The target was a YhcH/YjgK/YiaL family protein from Eubacteriales.

Target sequence: MILDTLNQAEKYFDLSPRIKMGLEYLQKTDFSQVKDGTYELDGRDVFVAVMSYNSKEKGRFEAHEQYIDIQYIIEGNGEIMGYAPVTELGEMTEAKTEKDIYFYDQAAEGIKLTVKKGMFAIFMPQDGHKPGCMLTVPEPIRKAVVKVRVK

Starting minibinder: GFSKENIERALDRLEERAKKAGLEENFRKFREGWRENIEKAKDAELLAYDIAATAEYPFSGYFDDDILPEFQ

This is the structural model for those sequences.
């Protein structure tokens, strides 16, 4: 997994052309002019979901098999994203294959990442993550999630 | 089956549920954000999947696990 600020995104362009496309979109987009919703950058190979929600006390560890997540905090004070390699999450407890999401509800806490406004995290298929968790109290978050197809 | 008409009907029902849960404004902002995607979508099944997956972020616990079947 990668955690960095958006002004450092160019360091990761060589990971793949699709990751580069997603990171460049985040860099060049004025999100005050963008409504929440889904936007295709390259069909289903690279697309972005822009969303608004309240952070919560507890989340669920999850992973994806077909897509890489680039999760970018647009607005808010930030959130906690739990992190651990999928091999450390224990037993998969639920699979929603049609949505490309797999849950690990018995996982230990893992590492707590504090992801603030202007920061992004990249979660590869091997990266278990528990996003959306509150810092201290539930509060509004605006996030962009770039989905990048692995193959 | 999936169609834009069924999706709009499902969104009407979900909006009524959101009103009862005190989330009307949040749901209307979510729905307005999707307006252009719904109008331009060429694949209603894919549209329904994307709406259902995205709705988990703002509405987890209120539209729990049955939201995708609502779009059929």

All structures and binding outcomes described here were computed, not measured.

Round 1 made the swaps R35Y+A52Q+E56K in the starting design, which served as the template. Binder Arg35 lay near the similarly charged target Lys35, Ala52 grazed target Lys99, and Glu56 formed salt bridges with target Lys96 and Lys99. The predicted effect was negative, and the variant could not be placed reliably on the target. A lysine at 56 would turn attraction into repulsion, which may have outweighed any relief from removing Arg35.

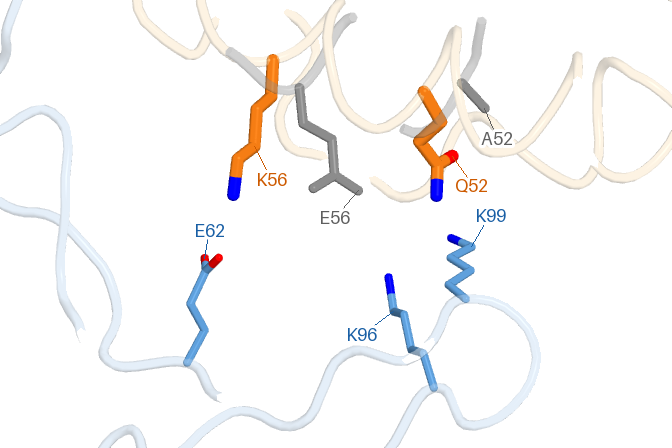
E56K and A52Q near target Glu62, Lys96 and Lys99, with old side chains gray, new ones orange and target residues blue. The close-ups each come from a single predicted structure, whose polar contacts are dashed; some don't hold up in repeat predictions, and the text doesn't count them.

Round 2 tried E32F+E56Q. Both glutamates made salt bridges, Glu32 on helix 2 with target Lys35, and Glu56 on helix 3 with target Lys96 and Lys99. Predicted affinity fell, leaving no dependable binding arrangement. Neither replacement is charged, so lost attraction to the lysines was a plausible cause.

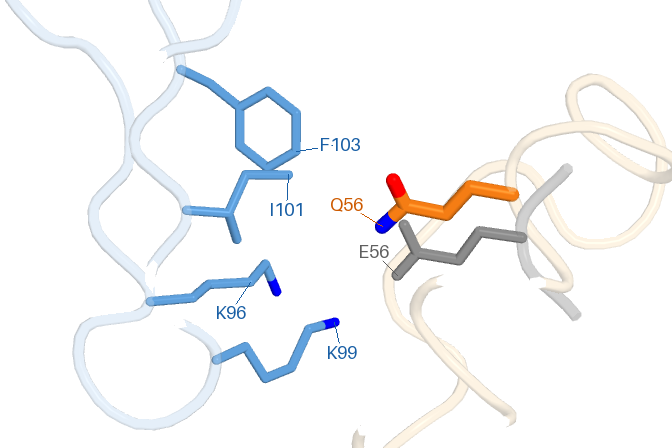
E56Q with target Lys96, Lys99, Ile101 and Phe103.

In round 3 came D50S+P58V+L68D. Binder Asp50 was salt-bridged to target Arg44, while Pro58 brushed target Ser52 and Tyr53, and Leu68, on helix 4, just reached target Lys99. The set was predicted to be harmful, and its placement was uncertain. Serine cannot replace aspartate's charge, though the other swaps may also have mattered.

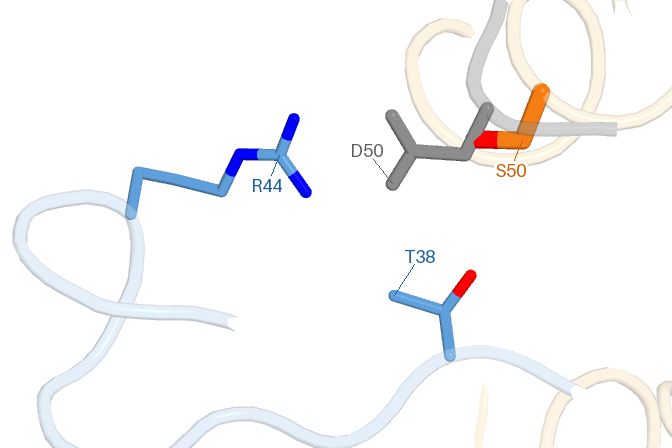
D50S beside target Thr38 and Arg44, with the variant overlaid on the earlier design's pose.

Round 4 combined N37R+P58E+L68V. Binder Asn37 rested against target Thr38 and hydrogen-bonded to its backbone; Pro58 and Leu68 made only their light contacts. By the model, this variant was less likely to bind, and no clear interface emerged. A long arginine may have been unable to reproduce asparagine's short reach to the backbone.

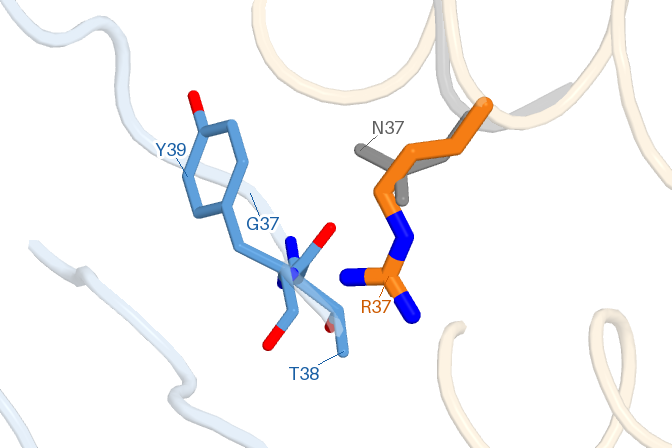
N37R near target Gly37, Thr38 and Tyr39, superimposed on the earlier design's pose.

Round 5 applied G33W+N37E to helix 2, where Gly33 skimmed target Lys35, Asp36 and Gly37, and Asn37 held Thr38. The pair was predicted to be damaging, with no trustworthy fit. Tryptophan may have needed more room than glycine left, and glutamate lacks the hydrogen-bond donor of asparagine's amide.

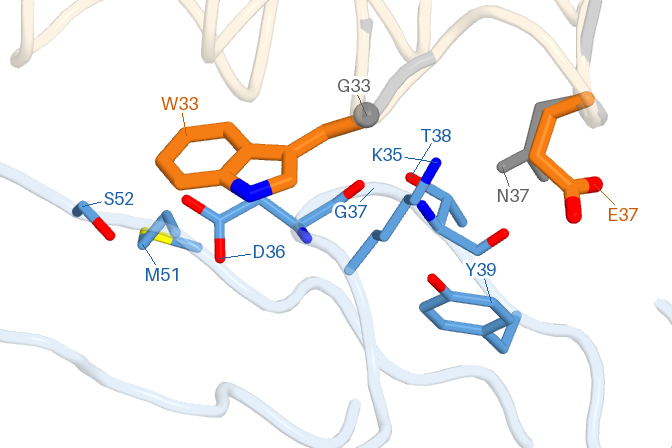
G33W and N37E, laid onto the earlier design's pose, with target Lys35, Asp36, Gly37, Thr38, Tyr39, Met51 and Ser52.

Round 6 paired N37P+P58E, replacing the hydrogen-bond partner of target Thr38 and the proline beside target Ser52 and Tyr53. Predicted affinity dropped, and the binder's position was unresolved. Proline cannot donate a hydrogen bond and tends to disrupt helices. Arginine, glutamate and proline at 37 had now all accompanied setbacks, suggesting that asparagine mattered, although none was tested alone.

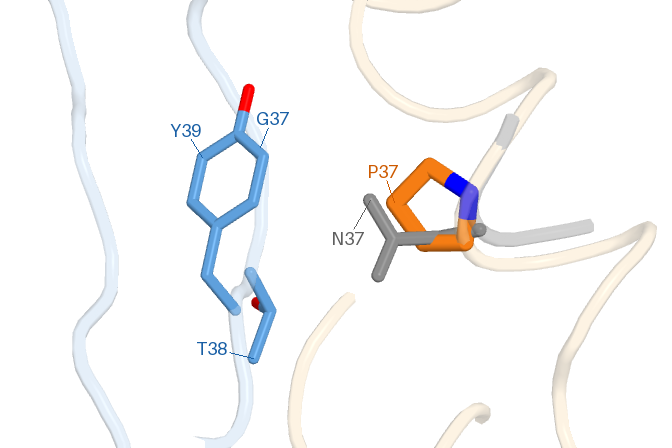
N37P alongside target Gly37, Thr38 and Tyr39.

For round 7, the swaps were G33A+W34F. Binder Gly33 lay lightly over target Lys35 to Gly37, and Trp34 leaned on target Thr38. The predicted effect was negative, and no convincing complex formed. Even a methyl group might have crowded position 33, but this round could not separate that from the smaller ring at 34.

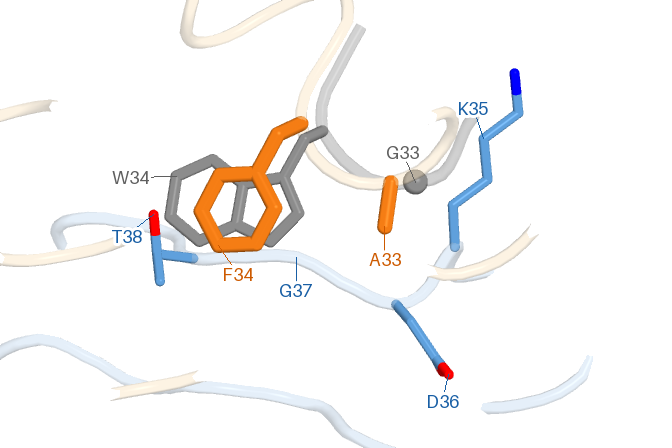
W34F and G33A with target Lys35, Asp36, Gly37 and Thr38.

Round 8 introduced E32K+L46F+A52L. Binder Glu32 paired with target Lys35, Leu46 lay against target Arg44, and Ala52 was at the edge of target Lys99. The model rated the variant less likely to bind and could not settle its position. Setting lysine against lysine was one likely liability; the two bulkier side chains could not be judged separately.

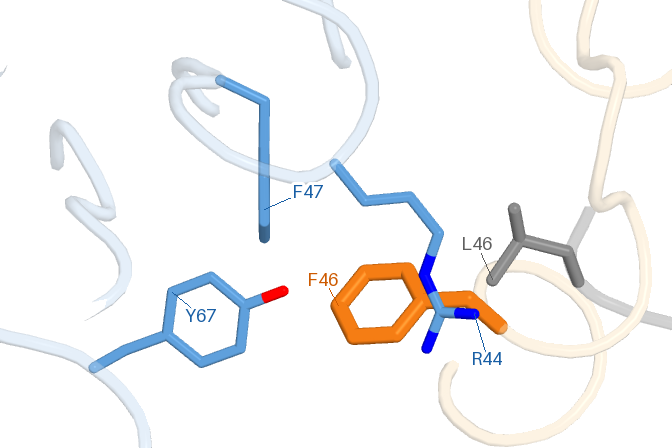
L46F among target Arg44, Phe47 and Tyr67.

Round 9 made L46Y+Y49L on helix 3, where Leu46 contacted target Arg44 and Tyr49 only grazed target Glu98. The pair was predicted to be helpful and became the template. Tyr46 kept the contact with Arg44, and Leu49 nestled against Glu98 and Lys99. An aromatic ring can lie along arginine's flat charged group, while leucine suits the hydrocarbon stems of glutamate and lysine, so either swap could have contributed.

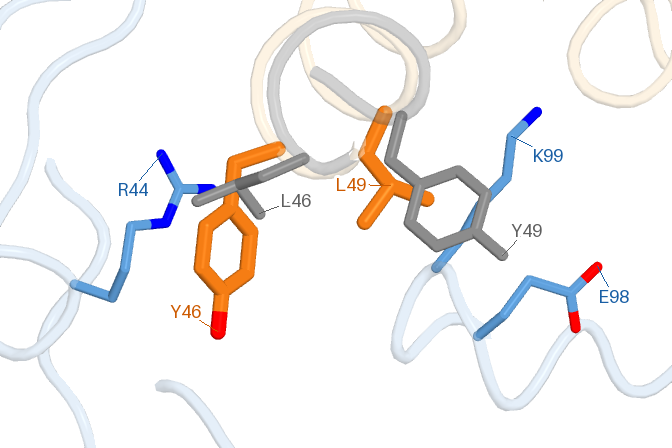
Y49L and L46Y with target Arg44, Glu98 and Lys99.

Round 10 tested Y46F+A52I+L68S on this template. Tyr46 rested on target Arg44, Ala52 brushed target Lys99, and Leu68 now pressed against that lysine too. Predicted affinity declined, with no reliable placement. Serine would give up leucine's nonpolar contact, although the missing tyrosine hydroxyl or the branched isoleucine could also have been responsible.

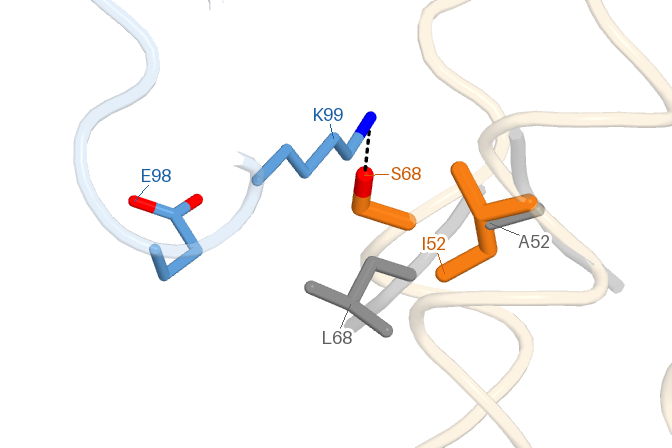
L68S and A52I beside target Glu98 and Lys99.

Round 11 trimmed side chains with Y46F+L49A+L68A. Tyr46 covered target Arg44, Leu49 met target Glu98 and Lys99, and Leu68 also met Lys99. The predicted effect was strongly negative, and the complex was poorly defined. Shortening both leucines probably removed much of the packing around Lys99, though the shared Y46F swap remained a suspect.

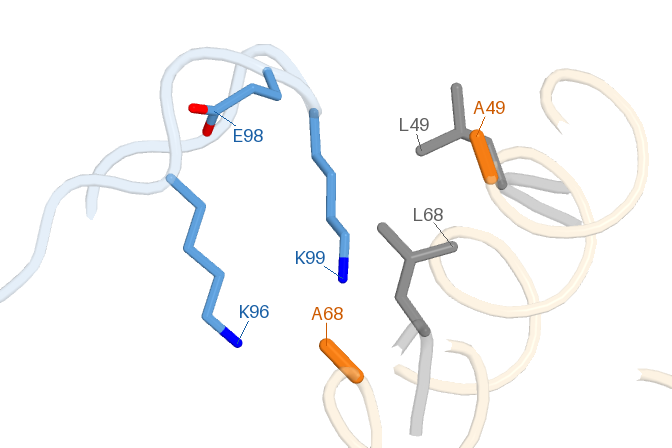
L68A and L49A near target Lys96, Glu98 and Lys99.

Round 12 brought Y46E+A53E+D64A. Of these binder residues, only Tyr46, on target Arg44, had a consistent contact; Ala53 and the loop residue Asp64 had none. The combination was predicted to be very damaging and yielded no credible fit. Glutamate might seem a natural partner for arginine, but the loss of the ring's broad surface may have cost more than the charge offered.

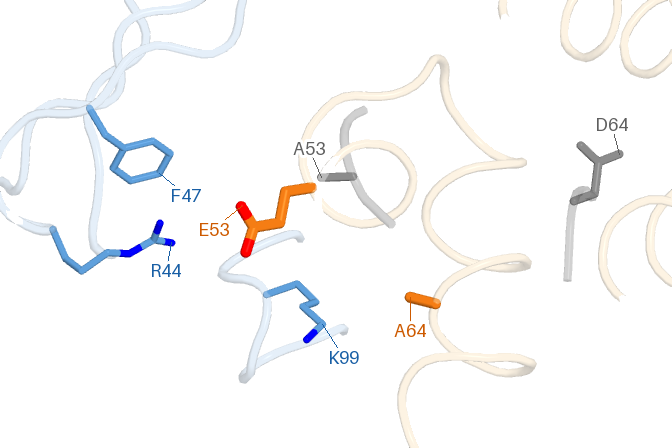
A53E and D64A with target Arg44, Phe47 and Lys99.

In round 13, the swaps were D50Q+E56L. In this template, Asp50 touched and hydrogen-bonded to target Thr38 as well as salt-bridging Arg44, whereas Glu56 merely grazed target Phe103. Predicted affinity fell sharply, and the binder had no assured position. The neutral, longer glutamine probably could not serve both of aspartate's partners, and leucine removed another negative charge.

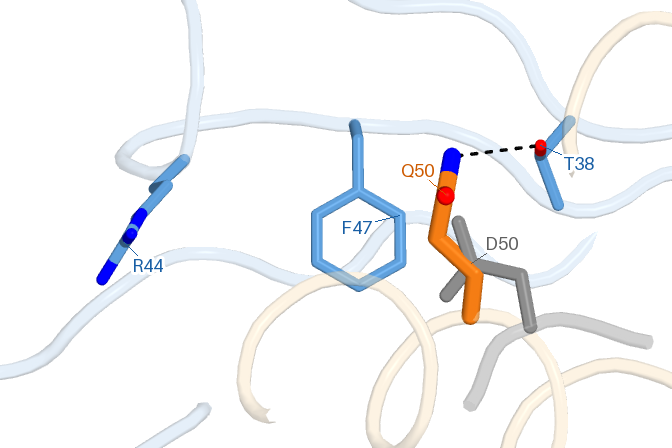
D50Q next to target Thr38, Arg44 and Phe47.

Round 14 applied W34Q+D50W. Binder Trp34 lay over target Gly37 and Thr38, and Asp50 linked target Thr38 and Arg44. By the model, the variant was far less likely to bind, and its interface was indeterminate. Trading an aromatic surface for a polar one, and a compact acid for a bulky ring, plausibly disturbed both sets of contacts with Thr38.

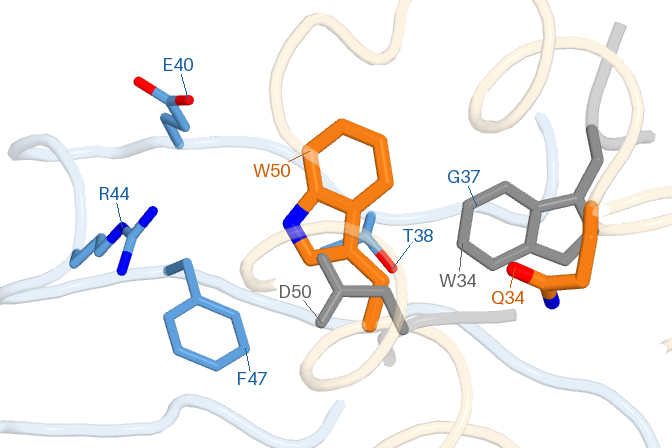
D50W and W34Q with target Gly37, Thr38, Glu40, Arg44 and Phe47.

Round 15 tried G33V+E36D+D50T. Binder Gly33 skimmed target Lys35 and Asp36, Glu36 had no lasting contact, and Asp50 held target Thr38 and Arg44. These swaps were predicted to be very harmful, with no dependable docking. Like every other replacement tried at 50, threonine lacked the charge for a salt bridge. Valine and aspartate could also have weakened helix 2.

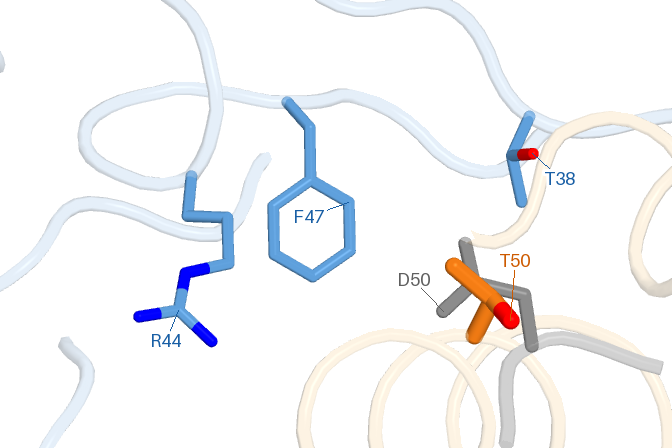
D50T near target Thr38, Arg44 and Phe47.

Round 16 joined R28E+Y46E. Binder Arg28, on helix 2, made no regular contact with the target, while Tyr46 lay on Arg44. The predicted effect was markedly negative, and placement was again uncertain. This repeated setback with glutamate at 46 suggested that packing mattered more there than charge, although reversing the charge at 28 might have affected the binder's own fold.

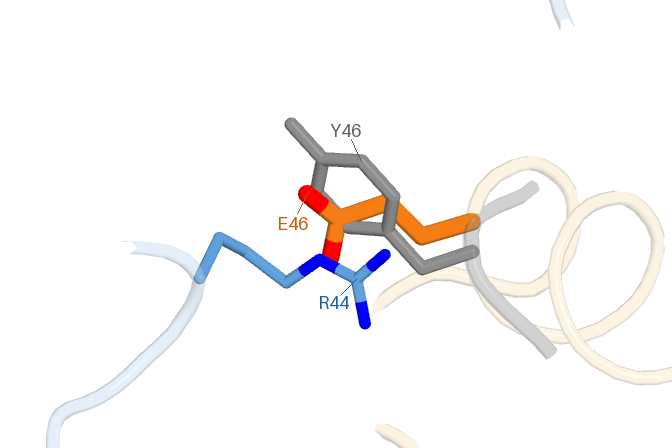
Y46E beside target Arg44.

Round 17 made W34F+P58A. Binder Trp34 sat against target Gly37 and Thr38, and Pro58, on helix 3, against target Tyr53. Predicted affinity rose substantially, and the variant became the template. Phe34 kept tryptophan's partners, while Ala58 only brushed Ser52 and Tyr53. Elsewhere, binder Ala53 gained packing with target Lys99, Thr54 with Met51, and Glu56 with Lys96. A smaller ring or a more regular helix may have let helix 3 seat more closely. W34F had accompanied a setback in round 7, so its effect could not be read apart from its companion swaps and template.

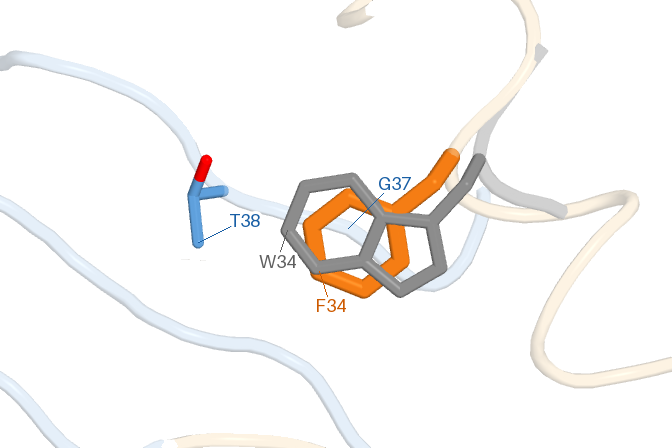
W34F against target Gly37 and Thr38.

Round 18 tested F2Y+E45R. Neither Phe2, in the binder's opening loop, nor Glu45, on helix 3, touched the target consistently. The pair was predicted to be tolerated, with about the same outcome, and the template was unchanged. Tyr2 and Arg45 each just reached target Glu98. Their chemistry suited an acid, but the contacts were perhaps too slight to matter.

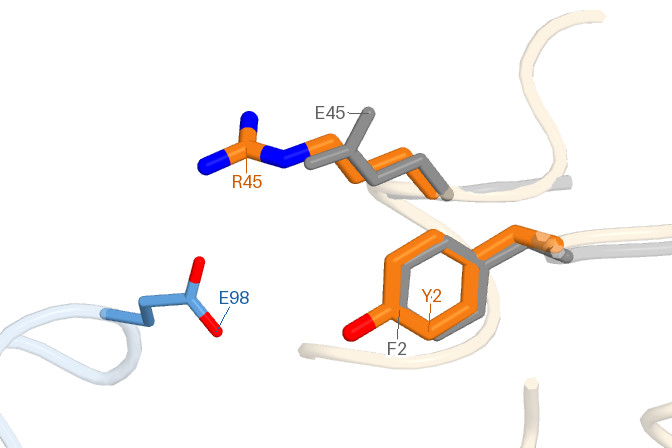
F2Y and E45R near target Glu98.

Round 19 combined F2Y+D43S+E45R, at positions where Phe2, the loop residue Asp43 and Glu45 all lacked a stable target contact. The set was predicted to be advantageous and was kept. Tyr2 and Arg45 again grazed target Glu98, Ser43 stayed clear of the target, and binder Arg35 was no longer close to target Lys35. Comparison with round 18 pointed to D43S, at least alongside the other two swaps. Direct contacts did not explain the gain; a subtle shift that eased repulsion was one possibility.

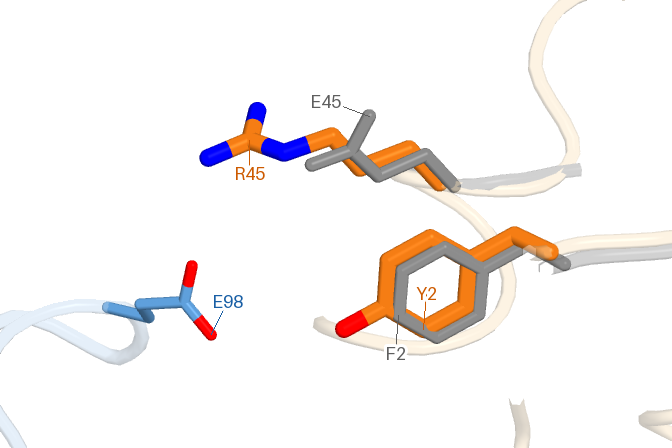
E45R and F2Y with target Glu98.

That variant was the best overall, carrying F2Y+W34F+D43S+E45R+L46Y+Y49L+P58A. It was far more likely to bind than the starting design, by the model, and its interface was predicted with confidence.

Final sequence: GYSKENIERALDRLEERAKKAGLEENFRKFREGFRENIEKAKSARYLALDIAATAEYAFSGYFDDDILPEFQ

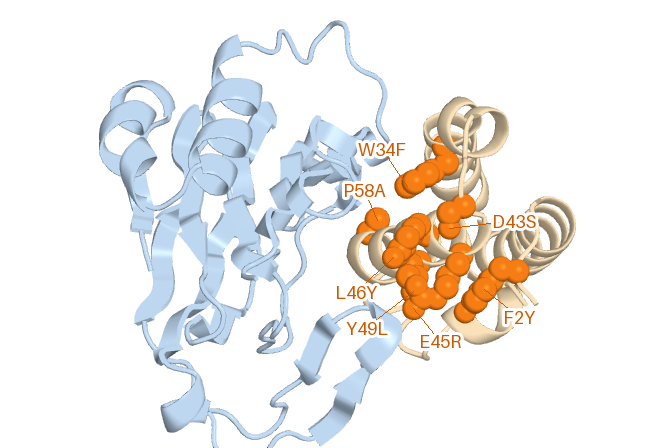
The whole final complex, with the target pale blue, the binder pale orange and side chains that differ from the start as orange spheres.

For this target, the predictions favored a binder that gripped Thr38 and Arg44 with a mix of rings and short polar side chains. Binder Phe34 covered target Gly37 and Thr38, Asn37 hydrogen-bonded to Thr38, including its backbone, Tyr46 lay on Arg44, and Asp50 connected Thr38 with Arg44.

Around target Lys96, Glu98 and Lys99, they favored acids alongside nonpolar packing. Binder Glu56 formed salt bridges with both lysines, Asp66 touched Lys96 and paired with Lys99, Leu49 and Leu68 rested on Glu98, and the small Ala53 met Lys99. Other binder contacts were never varied: Thr54 on target Met51, Ser60 on target Lys56, and Tyr57, which lay against target Met51, Tyr53 and Pro131 and hydrogen-bonded to Lys143. Alanine at 58 and serine at 43 belonged to the favored design despite little or no direct contact.

The predictions disfavored variants that lost the acids at 32, 50 or 56, replaced Asn37 or Tyr46, enlarged Gly33 or Ala52, or shortened the leucines at 49 and 68. Because every round changed several residues, these cautions were inferences from combinations, firmest where different variants pointed the same way.